Binding a phenylalanine between glutamates: a nanobody worked step by step

A phenylalanine sits at the heart of this site, on a strand of the target, with acidic glutamates close by. A good partner has to satisfy both the greasy ring and the negative charge around it. The target is the CarboxypepD_reg-like domain-containing protein from Chitinophagaceae, and the binder is a nanobody. All structures and outcomes here are computed, not measured, and real binding may differ.

Target sequence: MFNSIVLPLTICYTTMILAYQDISRYLPVEVQGTVLDAQSRKPVEGLHVFTAKGEEEGFTDAKGQFHFTSWQQLPLQVTVQQPDGKTKQVKVAATPIRLTILFP

Starting nanobody sequence: QVQLQESGGGLVQAGGSLRLSCAASERDDSIYITGWFRQGPGKEREFAAAIRWSDGSTYYADSVKGRFTISRDNDKNTVYLQMNSLKPDDTAVYYCAAITINNILAFQRPRFAKYWGQGTQVTVSS

Predicted complex (target, then binder):
């Protein structure tokens, strides 16, 4: 008189799947793109781009490109700021986040 | 490959002065800003002073304004930090750093530094 014990393995497997899905909700989102001057369409270097100043941020390079990671849930508010303080904000609701931002 | 070498650290009495130097091993035209961070015992590394190579603009942390002066020598690829009226709270390891991003806010975040020196100890006794 011996019983097969299959039910515990099924419960464990389902629990692992649910835990995996729960962890994926906290995966970081890559925020990347290019900033161009609105008039000349040339790349704009040295701009501060952020979703959380000091924490989730990057700066545009010579090609106007930026890339950083955000741990926030969508939608994200992406702010572009020049050294003189002028800003522009872009709301992003979907991944992948690959932006072309005209500044100002 | 650029290497930064600090010198001029040491032991000094409160009210005294020191001059730190940071020499780059070779010229790198992509470096926009060079300057100094410091890390006191049990503290995080913090911005102290910076200079922009293109126009000589200088930037200072509030804690050192009026006492520290940063300067540069383009021919020697060297920046200097003149530290006057030193206080025991200025005791720290001083690190030279350089960035390839033309924005002072980037310099004020240590993670954006492209190059770091090994650090030089400054100890201010009371």
């Amino acid at each position: 008189m011996f019983n097969s014990i299959v039910l515990p393995l099924t419960i464990c497997y389902t629990t692992m799947i649910l835990a995996y899905q729960d962890i994926s909700r906290y995966l970081p989102v890559e925020v990347q793109g290019t900033v161009l001057d609105a008039q000349s369409r040339k790349p704009v270097e040295g701009l501060h781009v952020f979703t959380a100043k000091g924490e989730e941020e990057g700066f545009t390079d010579a090609k106007g490109q930026f890339h950083f990671t955000s741990w926030q849930q969508l939608p994200l508010q992406v702010t572009v700021q020049q050294p003189d303080g002028k800003t522009k904000q872009v709301k992003v609701a979907a991944t992948p986040i690959r932006l072309t931002i005209l500044f100002p | 490959q650029v290497q930064l070498q600090e010198s001029g650290g040491g032991l000094v009495q409160a009210g005294g002065s020191l001059r730190l130097s940071c020499a780059a091993s070779e010229r790198d035209d992509s470096i926009y800003i060079t300057g100094w961070f410091r890390q006191g015992p049990g503290k995080e590394r913090e911005f102290a002073a910076a200079i922009r190579w293109s126009d000589g603009s200088t930037y200072y942390a509030d804690s050192v304004k009026g006492r520290f002066t940063i300067s540069r020598d383009n021919d020697k690829n060297t920046v200097y930090l003149q530290m006057n009226s030193l206080k025991p709270d200025d005791t720290a390891v001083y690190y030279c750093a350089a960035i390839t991003i033309n924005n002072i806010l980037a310099f004020q975040r240590p993670r954006f530094a492209k190059y770091w020196g090994q650090g030089t100890q400054v100890t201010v006794s009371s």

Numbering is sequential along each chain shown, not an antibody scheme. The phenylalanine is target Phe59. In the starting model, the binder's CDR3 covers it with Ile101, Asn103, Leu105, Ala106 and Phe112. Phe112 also rests on target Glu57 and Gly58. Two binder arginines, Arg109 and Arg111, form salt bridges with Glu57, and Arg111 also hydrogen-bonds to the backbone of target Gly54. The side chain of binder Asn103 hydrogen-bonds to the backbone of target Gly46. From CDR1, binder Tyr32 hydrogen-bonds to target Glu45 and lies against it.

Each step below applies its changes to the parent, meaning the best design so far. The starting nanobody is the first parent.

1. Give a verdict on Y32K + N103Q + R109Y: tighter, looser, or same binding? Result: Looser, and by a wide margin, in the model's prediction. The parent stays. Tyr32 gives up its contact with target Glu45, Asn103 its hydrogen bond to Gly46, and Arg109 its salt bridge with Glu57. The model finds no dependable placement for the new side chains. Losing the positive charge of Arg109 beside a glutamate probably hurts, but the three changes came together and none can be blamed alone.

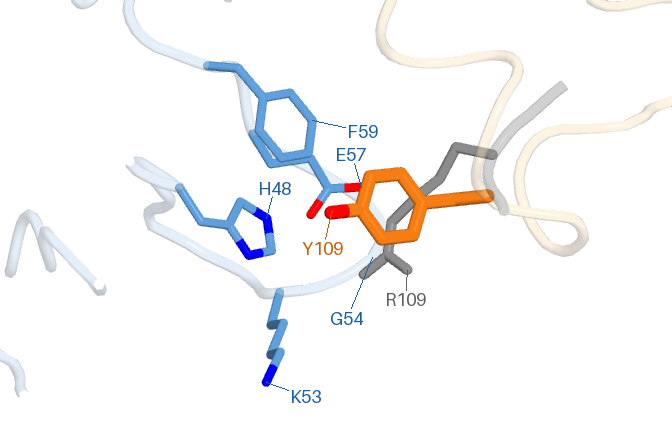
Close-up of R109Y, with the old side chain in gray, the new one in orange and target residues including Glu57 and Phe59 in blue. Dashes in these pictures mark polar contacts in a single prediction; the text follows the consensus of the predictions, so the two can differ.

2. Does the Y32L + N103S + F112I variant enhance binding of the binder to the target? Result: No, it is predicted to reduce binding greatly. The parent stays. Before the change, Tyr32 meets target Glu45, Asn103 holds the Gly46 backbone, and Phe112 covers Glu57, Gly58 and Phe59. Afterwards the predicted complex is too uncertain to read any replacement contacts. Leucine cannot hydrogen-bond to Glu45 through its side chain, which may contribute, though the share of each change remains unknown.

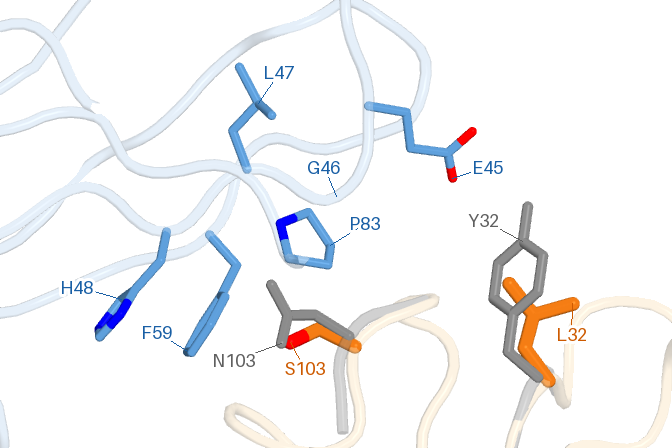
Close-up of Y32L and N103S, laid onto the earlier design's pose, near target residues including Glu45, Gly46 and Phe59.

3. Is the F112R variant a stronger binder than the parent? Result: No, much weaker, according to the prediction. The parent stays. This is a single change, so the loss belongs to position 112. Phe112 lies over target Glu57, Gly58 and Phe59, and with arginine there the model no longer settles on a trustworthy arrangement. A charge that could suit Glu57 apparently does not make up for the lost aromatic surface against Phe59.

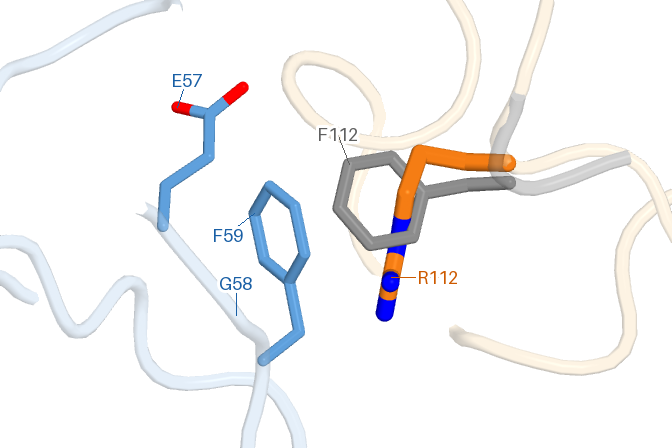
Close-up of F112R, laid onto the earlier design's pose, with target Glu57, Gly58 and Phe59.

4. Give a verdict on Y32K + I33F + I99V: tighter, looser, or same binding? Result: Tighter, by prediction. This variant becomes the parent. The contacts do not clearly explain the gain. Lys32 makes only slight contact with target Glu45, where Tyr32 had a hydrogen bond, and positions 33 and 99 have no steady target contact before or after. Binder Asn103 does gain packing against target Gly46. Which of the three changes helps is unresolved.

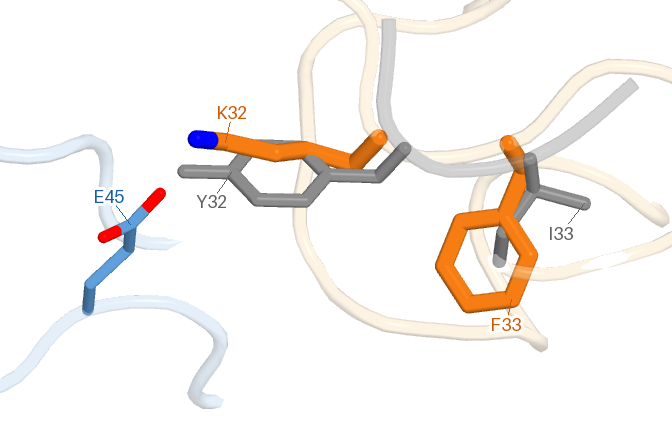
Close-up of Y32K and I33F near target Glu45.

5. Does the K32R variant enhance binding of the binder to the target? Result: Yes, it is predicted to enhance binding, and Arg32 is carried forward. Lys32 hardly reaches target Glu45, while Arg32 forms a salt bridge with it. Both side chains are positive, so charge alone does not separate them. Arginine's larger charged group probably engages the glutamate more readily.

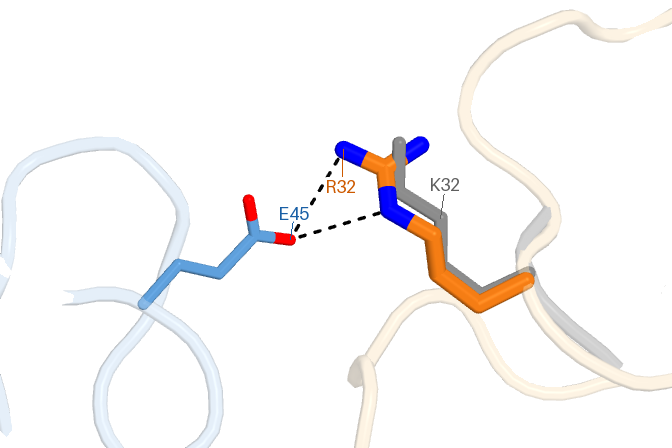
Close-up of K32R near target Glu45.

6. Is the F112S variant a stronger binder than the parent? Result: No, far weaker in the computed ranking. The parent stays. Ser112 keeps no steady contact with the target, whereas Phe112 covers Glu57, Gly58 and Phe59. Binder Ile101 picks up packing on target Asp61, but this does not rescue the design. Serine is small and polar, so it likely leaves the ring of Phe59 poorly covered.

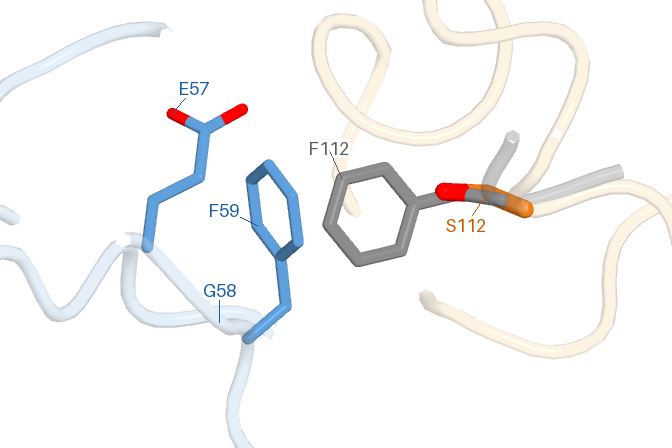
Close-up of F112S with target Glu57, Gly58 and Phe59.

7. Give a verdict on R32P: tighter, looser, or same binding? Result: Looser by a large amount, the model predicts. The parent stays, with Arg32. Pro32 has no steady target contact, so the salt bridge to Glu45 disappears. Binder Asn102, which lies against the same glutamate in the parent, loses that contact too. Proline carries no charge to offer Glu45, which likely explains at least part of the drop.

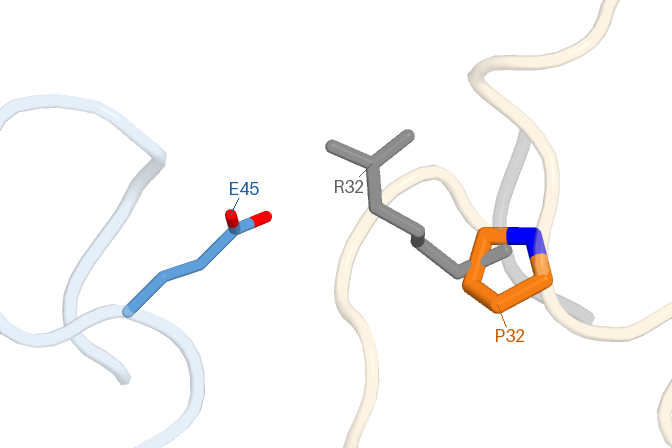
Close-up of R32P near target Glu45.

8. Does the N102D variant enhance binding of the binder to the target? Result: No, predicted binding is essentially unaltered. The parent stays, with Asn102. Both side chains pack against target Glu45, but Asp102 brings a second negative charge close to it. Some repulsion would be expected. Aspartate is nearly the same size as asparagine, so the retained packing may offset that cost.

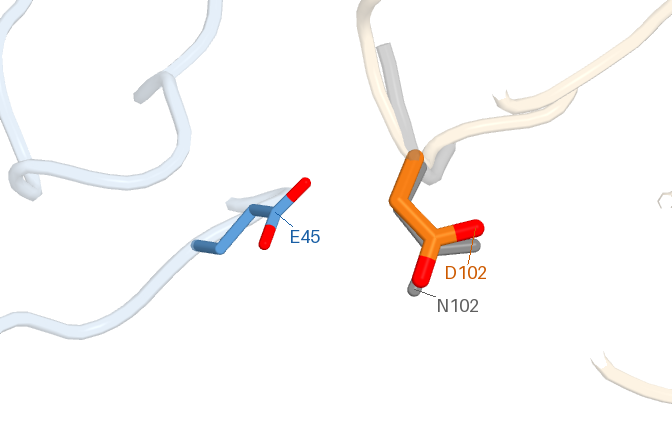
Close-up of N102D near target Glu45.

9. Is the T34M variant a stronger binder than the parent? Result: No, the two are predicted to be about equivalent. The parent stays, with Thr34. This CDR1 residue has no steady contact with the target, and neither does the methionine that replaces it. An unchanged prediction fits a position that does not touch the target directly.

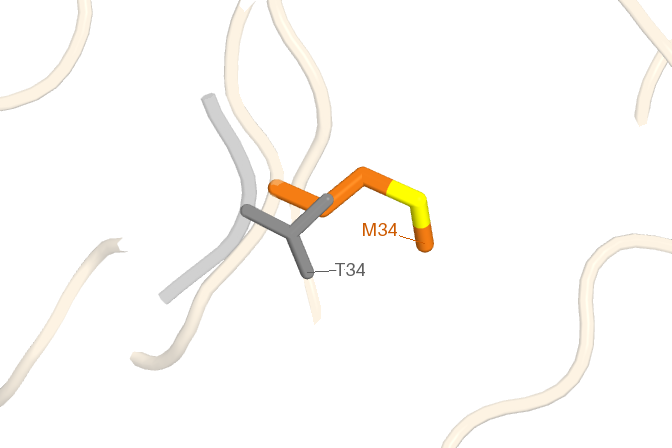
Close-up of T34M, where no target residue is close enough to be drawn.

10. Give a verdict on R32F + R109H + R111L: tighter, looser, or same binding? Result: Looser, with a large predicted loss. The parent stays. All three arginines form salt bridges in the parent, Arg32 with target Glu45, and Arg109 and Arg111 with Glu57. No reliable pose emerges for the variant. Removing so much positive charge from an acidic site is a likely cause, but the test cannot divide the loss among the three positions.

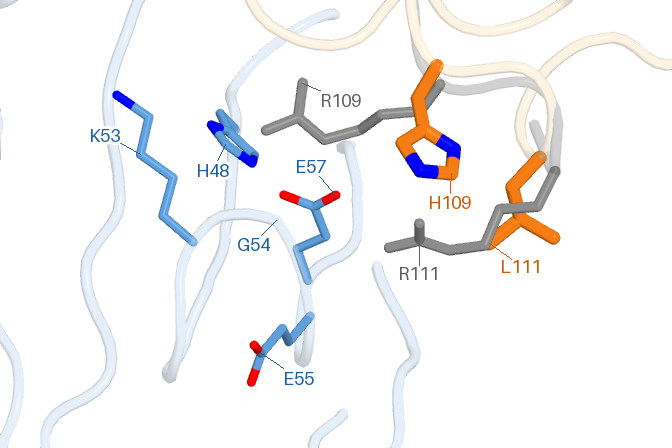
Close-up of R109H and R111L, laid onto the earlier design's pose, near target residues including Glu55 and Glu57.

11. Does the R111H variant enhance binding of the binder to the target? Result: No, it is predicted to reduce binding, a plain loss. The parent stays. Arg111 has a salt bridge with target Glu57, and His111 has no steady contact at all. Histidine is shorter and usually largely uncharged at neutral pH, so it is probably a poor stand-in beside this glutamate.

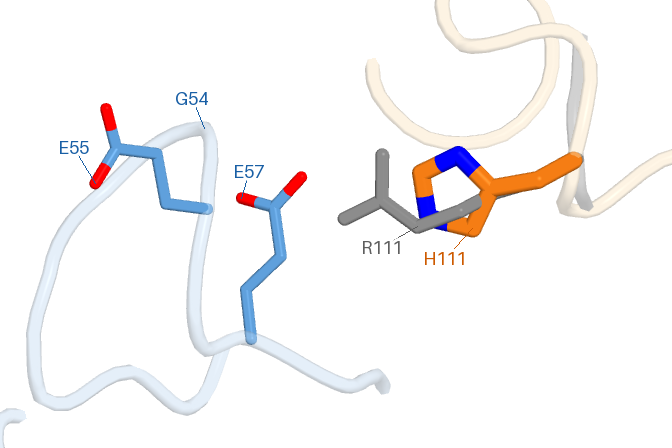
Close-up of R111H with target Gly54, Glu55 and Glu57.

12. Is the N102A variant a stronger binder than the parent? Result: No, the prediction makes it much weaker. The parent stays. Asn102 packs on target Glu45, and with alanine the modelled interface becomes unreliable. Alanine is smaller and lacks a polar end, so it likely gives Glu45 less to rest against. The size of the drop is still surprising for one modest contact, and the contacts do not fully account for it.

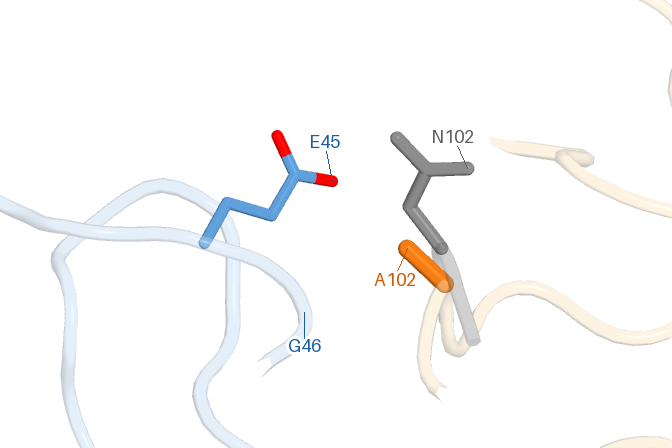
Close-up of N102A, laid onto the earlier design's pose, near target Glu45 and Gly46.

13. Give a verdict on F112H: tighter, looser, or same binding? Result: Looser, again by a wide margin in the prediction. The parent stays. His112 still packs on target Phe59 and gains a hydrogen bond to Glu57, yet its contact with Gly58 is gone. An aromatic ring and a new polar contact are evidently not enough here. Histidine's smaller, more polar ring probably covers this greasy patch less well than phenylalanine.

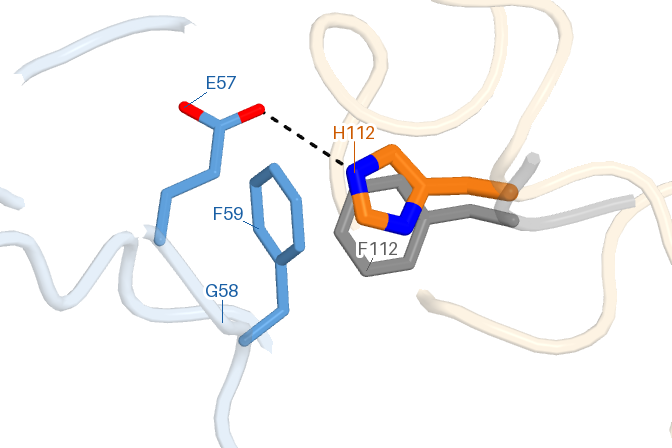
Close-up of F112H with target Glu57, Gly58 and Phe59.

14. Does the R32K + V99T + N102D variant enhance binding of the binder to the target? Result: No, it is predicted to reduce binding greatly. The parent stays. Lys32 makes only faint contact with target Glu45 in place of the salt bridge, and Asp102 leaves Glu45 for a marginal touch on Gly46. Position 99 has no steady contact either way. N102D alone changed little in step 8, and lysine at 32 already ranked below arginine in step 5, so weaker pairing with Glu45 is a plausible part of the loss. The role of V99T is not isolated.

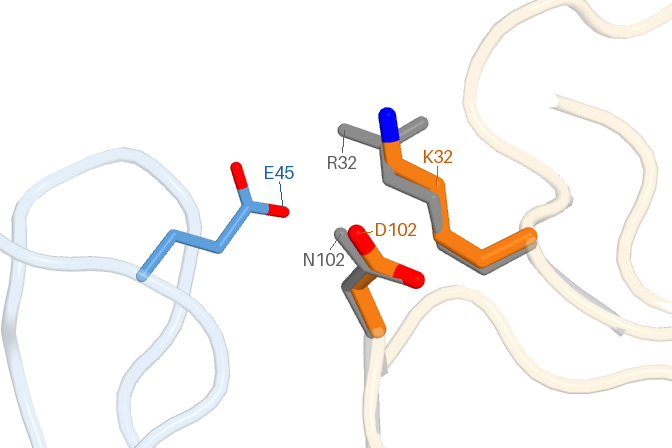
Close-up of R32K and N102D near target Glu45.

15. Is the I101L variant a stronger binder than the parent? Result: Yes, stronger by prediction, and Leu101 is carried forward. Ile101 packs on target Phe59. Leu101 keeps that contact and adds packing on Asp61. The two side chains are equally greasy and alike in size, so the gain probably comes from leucine's different shape, which lets it touch both residues.

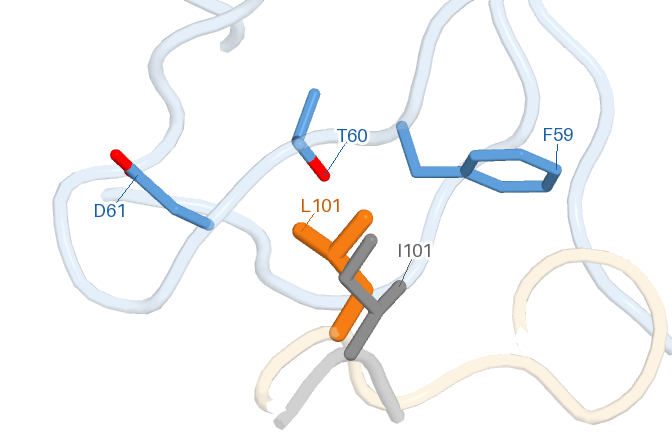
Close-up of I101L with target Phe59, Thr60 and Asp61.

16. Give a verdict on R111Y: tighter, looser, or same binding? Result: Looser, with a large predicted drop. The parent stays, with Arg111. The arginine's salt bridge to target Glu57 has no counterpart in tyrosine, which carries no positive charge, and the model cannot place the variant with confidence. That missing charge is the likeliest reason.

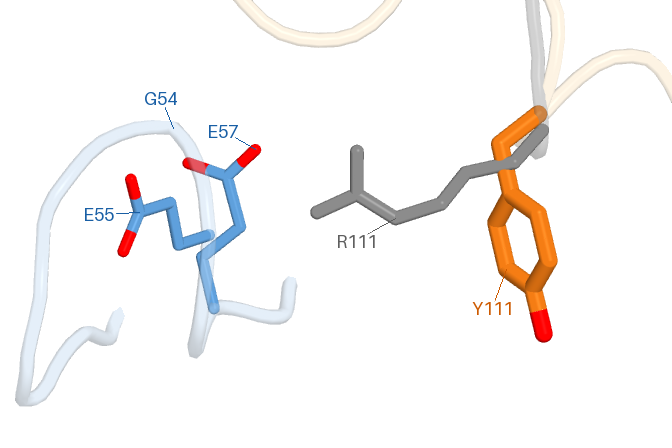
Close-up of R111Y, laid onto the earlier design's pose, with target Gly54, Glu55 and Glu57.

The best design is therefore the parent from step 15. It differs from the starting nanobody by Y32R + I33F + I99V + I101L and is predicted to bind far more strongly.

Best nanobody sequence: QVQLQESGGGLVQAGGSLRLSCAASERDDSIRFTGWFRQGPGKEREFAAAIRWSDGSTYYADSVKGRFTISRDNDKNTVYLQMNSLKPDDTAVYYCAAVTLNNILAFQRPRFAKYWGQGTQVTVSS

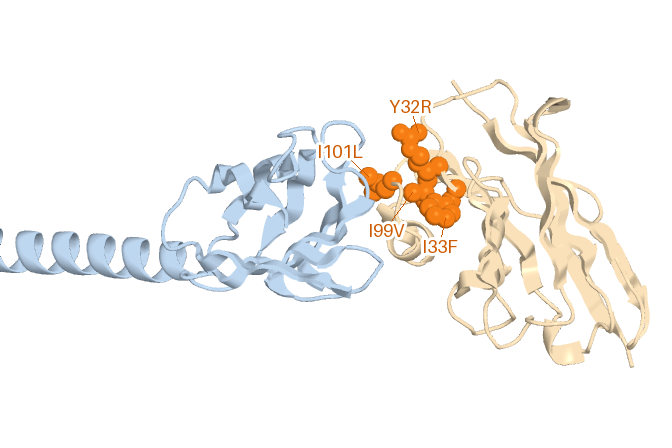
The whole complex, with the target in pale blue, the binder in pale orange and the side chains that differ from the start as orange spheres.

What does this target want from a binder? Above all, the predictions favor a large aromatic side chain over Phe59. At binder position 112, arginine, serine and histidine each cost a great deal on their own, and isoleucine appeared only in a losing group. Phenylalanine is the side chain to keep. Beside it, position 101 favors leucine, which reaches both Phe59 and Asp61. Leu105 and Ala106 also lie on Phe59, but they were never varied.

The glutamates call for positive charge, and arginine in particular. Position 111 faces Glu57, and both histidine and tyrosine weakened the prediction there. Arg109 pairs with the same glutamate, but its replacements were tested only alongside other changes, so its own importance is likely rather than shown. At position 32, arginine pairs with Glu45 and ranks above lysine, while proline is strongly disfavored.

Asparagine suits the edge of the site. At position 102, aspartate alone is tolerated but alanine is not. Asn103 holds the Gly46 backbone and is worth keeping, although its substitutes too were tried only in groups. Away from direct contact, T34M made little difference, and the separate effects of I33F and I99V remain unknown. The changes to avoid, on these predictions, are those that shrink or polarize position 112 or strip the arginines that face the glutamates.